A nanobody against the helical face of a bacterial GAF domain

An exposed leucine sits on one helix of this target, a bacterial GAF domain-containing protein, with a glutamate and an aspartate about a turn further along. A second helix brings a lysine and an arginine to the same face. The binder is a 121-residue nanobody, changed step by step, with each mutant built on the best design so far and compared with it. All structures and statements about binding here come from computation, with no experiment behind them.

The target sequence: MKKTEALKQMNRQLESLIAGEKNTIANLSNAAALLAHQLPDVSWAGFYLYDRQADHLVLGPFQGKPACIRIPNGKGVCGAAFAKKETLIVGDVHTFKGHIACDADSNAEIVIPLEKDGIYFGVLDIDSTTHHRFDQVDQLYLEDFVRILIENIDVLSVIEVY

The starting nanobody: QVQLQESGGGLVQAGGSLRLSCAASGTNFSDYPSGWYRQAPGKEREFVAAINWRKTKVYADSVKGRFTISRDNAKNTVYLQMNSLKPEDTAVYYCAVDNFSSGDDDEPEYWGQGTQVTVSS

The predicted pose of the binder on its target:
Amino acid sequence: MKKTEALKQMNRQLESLIAGEKNTIANLSNAAALLAHQLPDVSWAGFYLYDRQADHLVLGPFQGKPACIRIPNGKGVCGAAFAKKETLIVGDVHTFKGHIACDADSNAEIVIPLEKDGIYFGVLDIDSTTHHRFDQVDQLYLEDFVRILIENIDVLSVIEVY
Amino acid sequence: QVQLQESGGGLVQAGGSLRLSCAASGTNFSDYPSGWYRQAPGKEREFVAAINWRKTKVYADSVKGRFTISRDNAKNTVYLQMNSLKPEDTAVYYCAVDNFSSGDDDEPEYWGQGTQVTVSS
Repeated sequence: MKKTEALKQMNRQLESLIAGEKNTIANLSNAAALLAHQLPDVSWAGFYLYDRQADHLVLGPFQGKPACIRIPNGKGVCGAAFAKKETLIVGDVHTFKGHIACDADSNAEIVIPLEKDGIYFGVLDIDSTTHHRFDQVDQLYLEDFVRILIENIDVLSVIEVY
Repeated sequence: QVQLQESGGGLVQAGGSLRLSCAASGTNFSDYPSGWYRQAPGKEREFVAAINWRKTKVYADSVKGRFTISRDNAKNTVYLQMNSLKPEDTAVYYCAVDNFSSGDDDEPEYWGQGTQVTVSS
């Protein structure tokens, strides 16, 4: 199966999984599981959600090894992507200035900000033990994954918890 | 019903530029990955460029640095700016939208009719 076919199929599966479901924790949990099970060469997939009072990203639903609970805004790949409001692809995390090593076996990372109606409320974070695992094709379809997911999230309910 | 209409093709000398346009109805380019494919005579259709809802762009290696994809959401139109054209770029160029559908989708779901680009030496 070609890379683009697999990514499109995963996005279609997400749409079906979350259809009609309003519980944010359930949707984020299933999304993380789908990423971890459908993407080849992924060691960690999950979400960090923004705590506006503390100015931190806080660990949300995920699949993989235990991770850092809190990442300061602007720090690490996750914090940098959130602060810049743009997707970051890092082919080798050990060359990234300010890298936070939550998993010593992680070598590549893609981080996608979560945004709805102008409100940035977190990031999707995906790691691999394979260097340069993620490219712009991954970014294109994973940003589409995020769009599908966010359609079923009530952002106000998320930011009121944090 | 999704409809895609390409325009802007034509004859150009090597080293020249062309800008292709693709207008859509029945879908919004801002909602799905969309882009350009091309087919030269006797060859299979090949990927050229794509853009998604966040304006993330992907290019085939053969056109990287020479072609630029963009989108105008107000006009529901996707563009392909083609610079430094080579005779090898001669092909019918197709606009496509890759919305999700059930089944075994290997390729975009909807295609335009195509526009001819001919690059003379």

Numbering runs sequentially along each chain and follows no antibody scheme. The leucine is the target's L140, and its acidic neighbours are E143 and D144. In the starting model, the nanobody's CDR2 covers the target's helix from Q136 to R147, CDR1 lies by D144, and CDR3 reaches across to K8 and N11 on the other helix.

The first mutant combines D31I in CDR1 with D98E in CDR3. D31 only grazes the target's D144 and R147, while D98 rests against the target's K8 and forms a salt bridge with it. The mutant is predicted to bind far better and becomes the best design so far. I31 packs against R147, and E98 keeps K8 while adding a salt bridge to the target's R12. The longer acid probably spans the basic pair more easily, and isoleucine removes a negative charge near D144, but the credit cannot be divided between the changes.

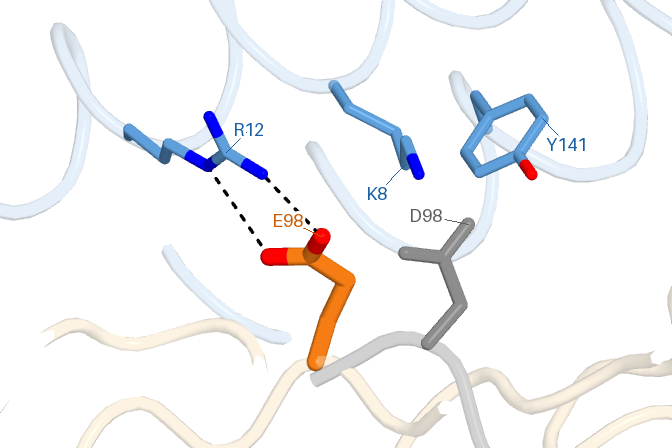
D98E beside the target's K8, R12 and Y141, with the old side chain in gray, the new one in orange and target residues in blue. Only one of the repeated predictions is pictured each time, with dashes for its possible hydrogen bonds; a bond that most other predictions lack is treated as absent in the text.

F100Y adds a hydroxyl to a CDR3 ring that lies against the target's N11, R12 and I148. The change is expected to enhance affinity, and it is kept. The tyrosine retains those contacts and also touches the target's E15; in later models it hydrogen bonds to N11 and D144. A ring with a polar tip plausibly suits a spot where I148 is surrounded by polar side chains.

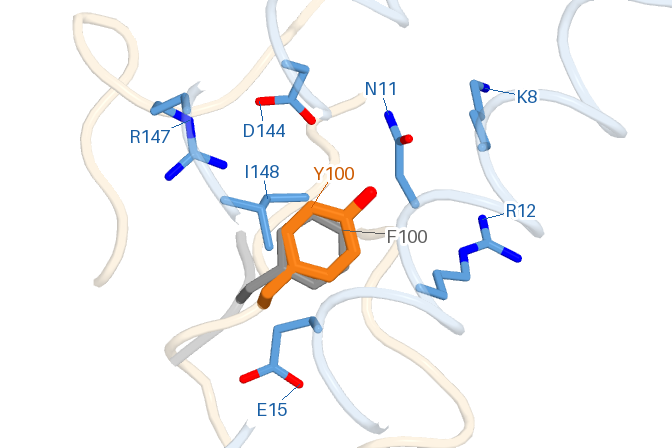
F100Y among the target's K8, N11, R12, E15, D144, R147 and I148.

In CDR2, N52Y replaces an asparagine that lies against the target's L140 and hydrogen bonds to both its backbone and E143. This mutant is predicted to bind far worse, so N52 stays. The model gives no reliable placement from which to read new contacts. My inference is that a large ring cannot fit where the small amide sits so close to the helix.

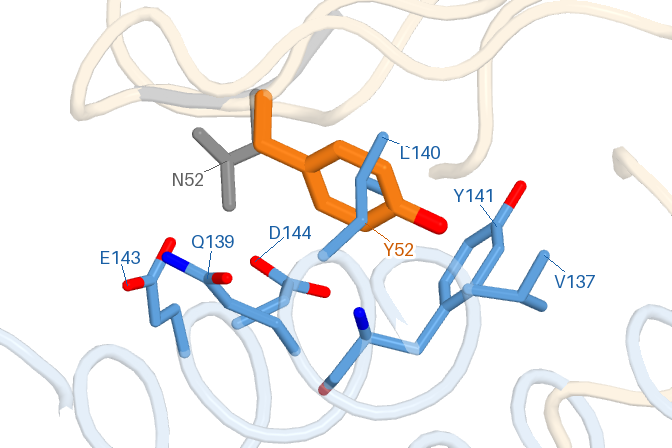
N52Y laid onto the earlier design's pose, near the target's L140, E143 and D144.

T56S takes a methyl group from a CDR2 residue that hydrogen bonds to the target's Q139 and E143 and packs against Q139 and L140. Affinity is expected to fall, and threonine is retained. Serine still makes the hydrogen bonds but loses the packing, which suggests that the methyl contributes by covering nonpolar surface.

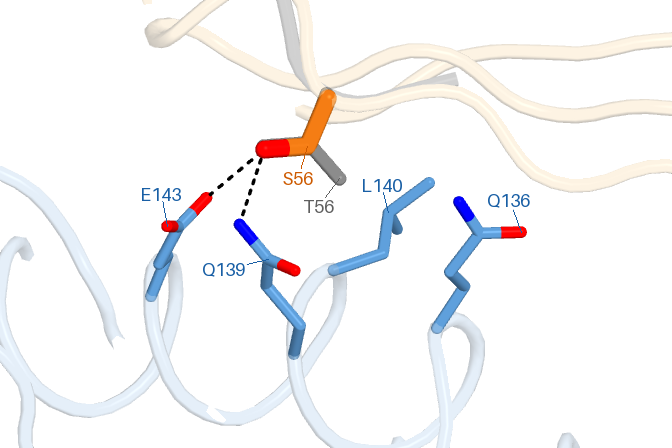
T56S with the target's Q136, Q139, L140 and E143.

Back in CDR1, P33V changes a proline that rests on the target's Y141 and D144. The prediction is for better binding, and valine is carried forward. It packs against the target's L140 and Y141, a more hydrophobic pairing that should suit a branched aliphatic side chain. The surroundings shift too: the nanobody's Y32 gains contact with D144 and I148, W53 moves its packing from E143 to D144, and I31 stops packing on R147. Some of the benefit may come from this resettling.

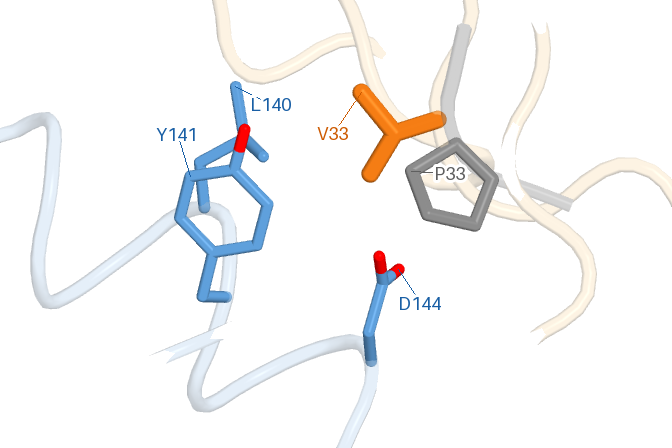
P33V next to the target's L140, Y141 and D144.

N52R puts a long, positive side chain in place of the asparagine that bonds to the target's L140 backbone and E143. It is expected to reduce affinity sharply and is discarded. No trustworthy pose emerges. Although the nearby acids might seem to invite arginine, charge probably cannot make up for losing a compact residue with well-placed hydrogen bonds.

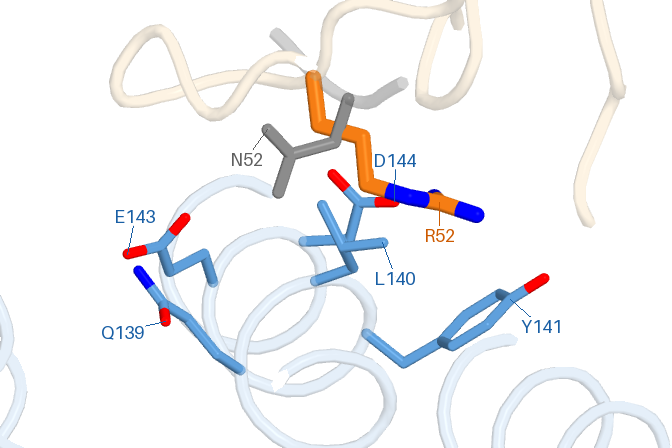
N52R with the target's Q139, L140, Y141, E143 and D144.

N52F exchanges the same amide, with its contacts to the target's L140 and E143, for a purely nonpolar ring. The mutant is predicted to bind much worse, again without a dependable pose, and N52 remains. Tyrosine, arginine and phenylalanine differ in chemistry but are all larger than asparagine, so crowding, loss of its hydrogen bonds, or both could explain the set.

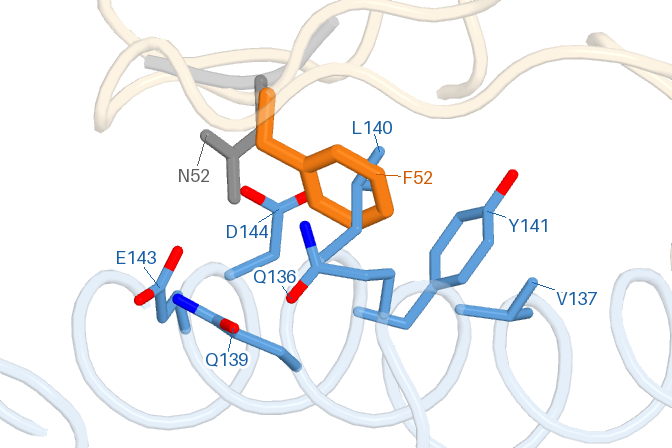
N52F laid onto the earlier design's pose, with the target's helix residues including L140, E143 and D144.

The next mutant pairs Y32R in CDR1 with Y100W in CDR3. Y32 lies across the target's D144, R147 and I148 and hydrogen bonds to E151. Y100 hydrogen bonds to the target's N11 and D144 and packs against these, R12 and I148. Together the changes are expected to reduce affinity, and neither is kept. R32 merely brushes D144, and W100 hardly reaches E15. Both tyrosines' contacts are largely gone, a likely cause, though this mutant cannot say which loss matters more.

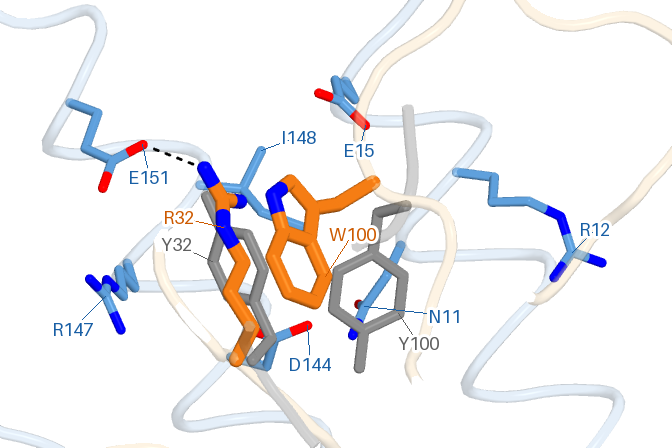
Y100W and Y32R with the target's N11, R12, E15, D144, R147, I148 and E151.

Y32S, on its own, removes the ring that covers the target's D144, R147 and I148 and bonds to E151. Predicted binding is about the same, and the best design so far keeps its tyrosine. Serine makes only glancing contact with D144, but the backbone of the nanobody's V33 gains a hydrogen bond to that residue and W53 regains packing on E143. These adjustments may compensate; either way, the ring is more dispensable than its contacts suggest.

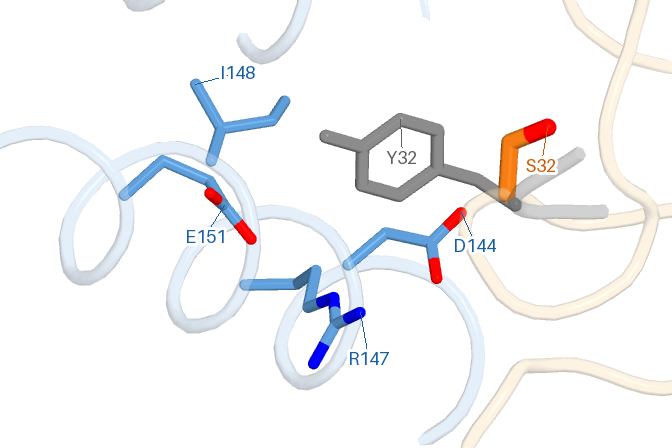
Y32S facing the target's D144, R147, I148 and E151.

Y32I comes together with S101L in CDR3. The tyrosine has the contacts just described, while S101 scarcely touches the target's E15. This pair is predicted to bind far worse and is set aside. I32 packs only on D144, L101 stays at the fringe of E15, and the nanobody's Y100 loses its hydrogen bonds to N11 and D144. Since serine is tolerated at position 32, loss of the ring alone is an unlikely explanation. Disturbance of Y100 is more plausible, and either change could cause it.

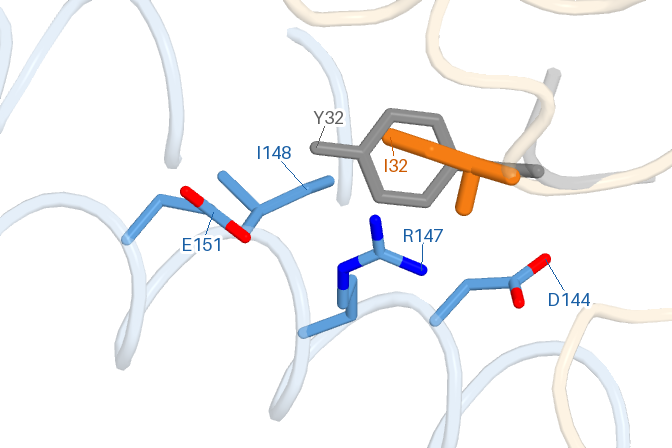
Y32I with the target's D144, R147, I148 and E151.

R54L alters a CDR2 arginine that packs against the target's E143 and forms a salt bridge with it. Affinity is expected to be essentially unchanged, so arginine stays. Leucine preserves the packing without the charge. The salt bridge seems to add little, perhaps because E143 already has hydrogen-bond partners in the nanobody's N52 and T56.

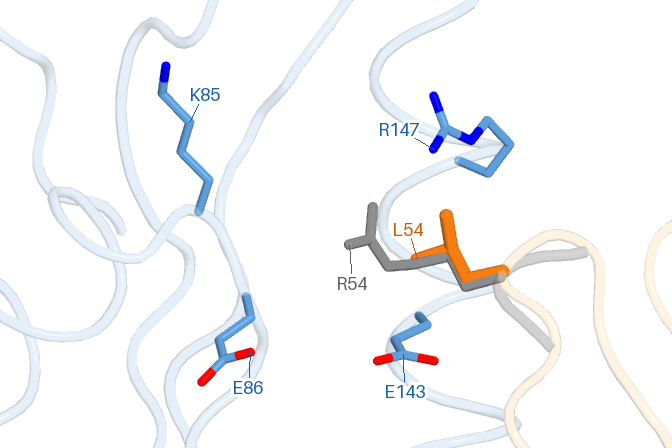
R54L near the target's K85, E86, E143 and R147.

Next door, W53P replaces a tryptophan that hydrogen bonds to the target's E143 backbone and to D144, and packs on D144 and R147. Binding is predicted to be worse, and the change is dropped. Proline makes only faint contact with D144 and R147, and the nanobody's Y32 loses its packing on D144 and I148. Proline has neither the broad ring nor a hydrogen-bond donor, and it may also bend the loop.

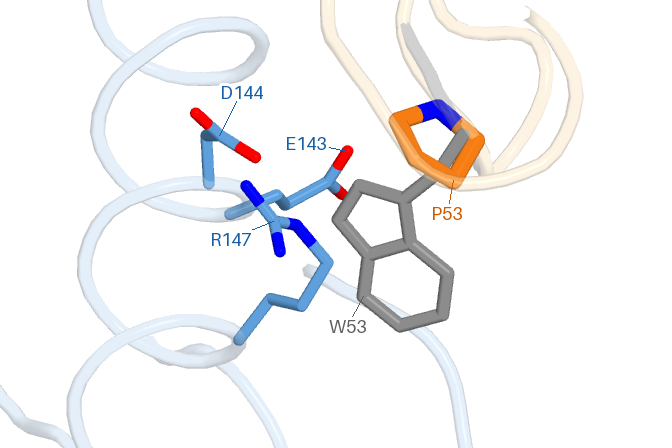
W53P with the target's E143, D144 and R147.

S102L changes a CDR3 residue that has no lasting contact with the target. The mutant is predicted to bind better and becomes the best design so far. The leucine makes no steady contact either. Elsewhere, the nanobody's V33 gains a backbone hydrogen bond to the target's D144, while framework R71 comes close to the like charge of the target's R147. The contacts do not really explain the gain; an effect on loop shape is only a guess.

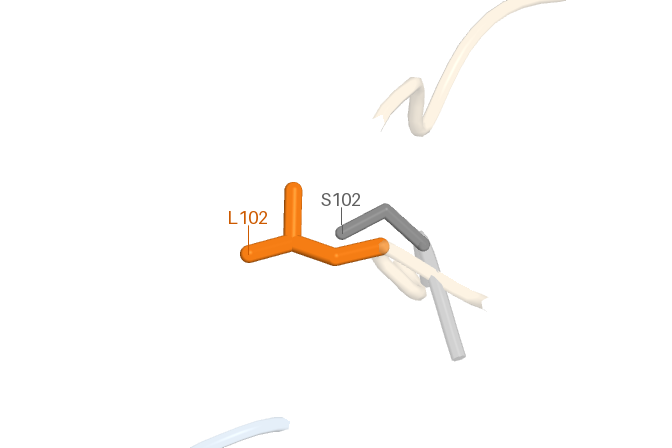
S102L, with no target residue close enough to be drawn.

E109G removes a CDR3 glutamate that forms a salt bridge with the target's K8. Little difference in affinity is expected, and E109 is retained. Glycine makes no stable contact and the nanobody's P108 leaves the target's R12, but E98 now packs against K8, which may offset the loss.

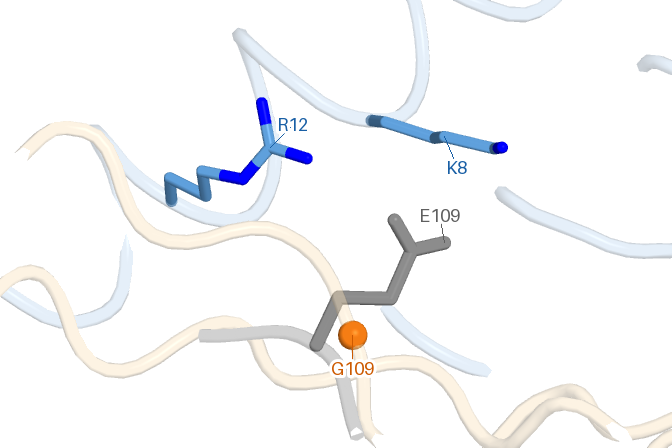
E109G beside the target's K8 and R12.

Y32K in CDR1 is combined with D106E in CDR3. Y32 packs against the target's D144, R147 and I148, whereas D106 has no persistent partner. The combination is expected to reduce affinity and is not adopted. K32 only skims D144 and E106 finds no partner, while the nanobody's I31 loses its backbone hydrogen bond to R147 and E98 its salt bridge to R12. A positive charge near the target's R147 might be unwelcome, as with Y32R, but neither change is tested alone.

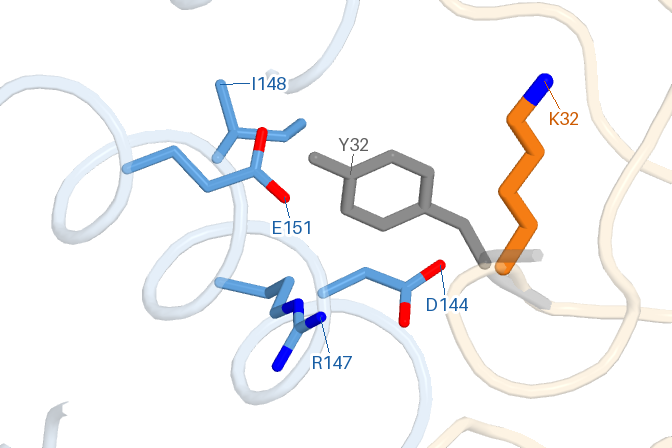
Y32K with the target's D144, R147, I148 and E151.

The best design overall carries D31I, P33V, D98E, F100Y and S102L. It is predicted to bind far better than the starting nanobody, and its interface is modelled with confidence.

The final sequence: QVQLQESGGGLVQAGGSLRLSCAASGTNFSIYVSGWYRQAPGKEREFVAAINWRKTKVYADSVKGRFTISRDNAKNTVYLQMNSLKPEDTAVYYCAVENYSLGDDDEPEYWGQGTQVTVSS

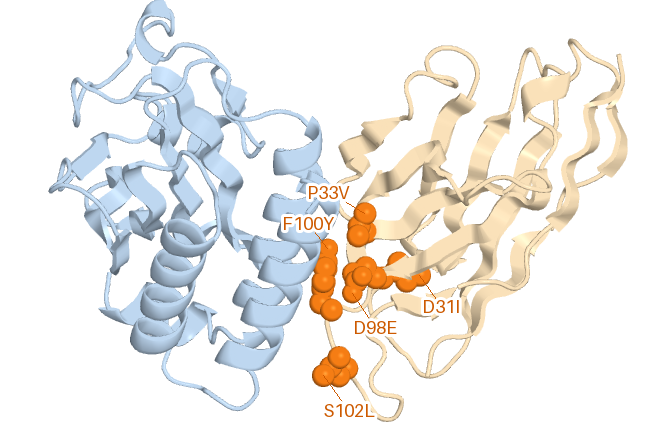
The whole final complex, with the target in pale blue, the nanobody in pale orange and the side chains that differ from the start as orange spheres.

The predictions favor a binder that fits closely around the target's L140, E143 and D144. On the nanobody, that means a compact asparagine at 52 for hydrogen bonding, tryptophan at 53 against D144 and R147, threonine with its methyl at 56, and valine at 33 against L140 and Y141. Between the helices they favor tyrosine at 100. Glutamate at 98, facing the target's basic pair, and isoleucine at 31 are supported only jointly, and leucine at 102 helps for reasons that remain unclear. The ring at 32 and the charges at 54 and 109 each appear dispensable. The things to avoid are bulky residues at 52, proline at 53, trimming 56 to serine and, more tentatively, changes that pull Y100 away from the target's N11 and D144.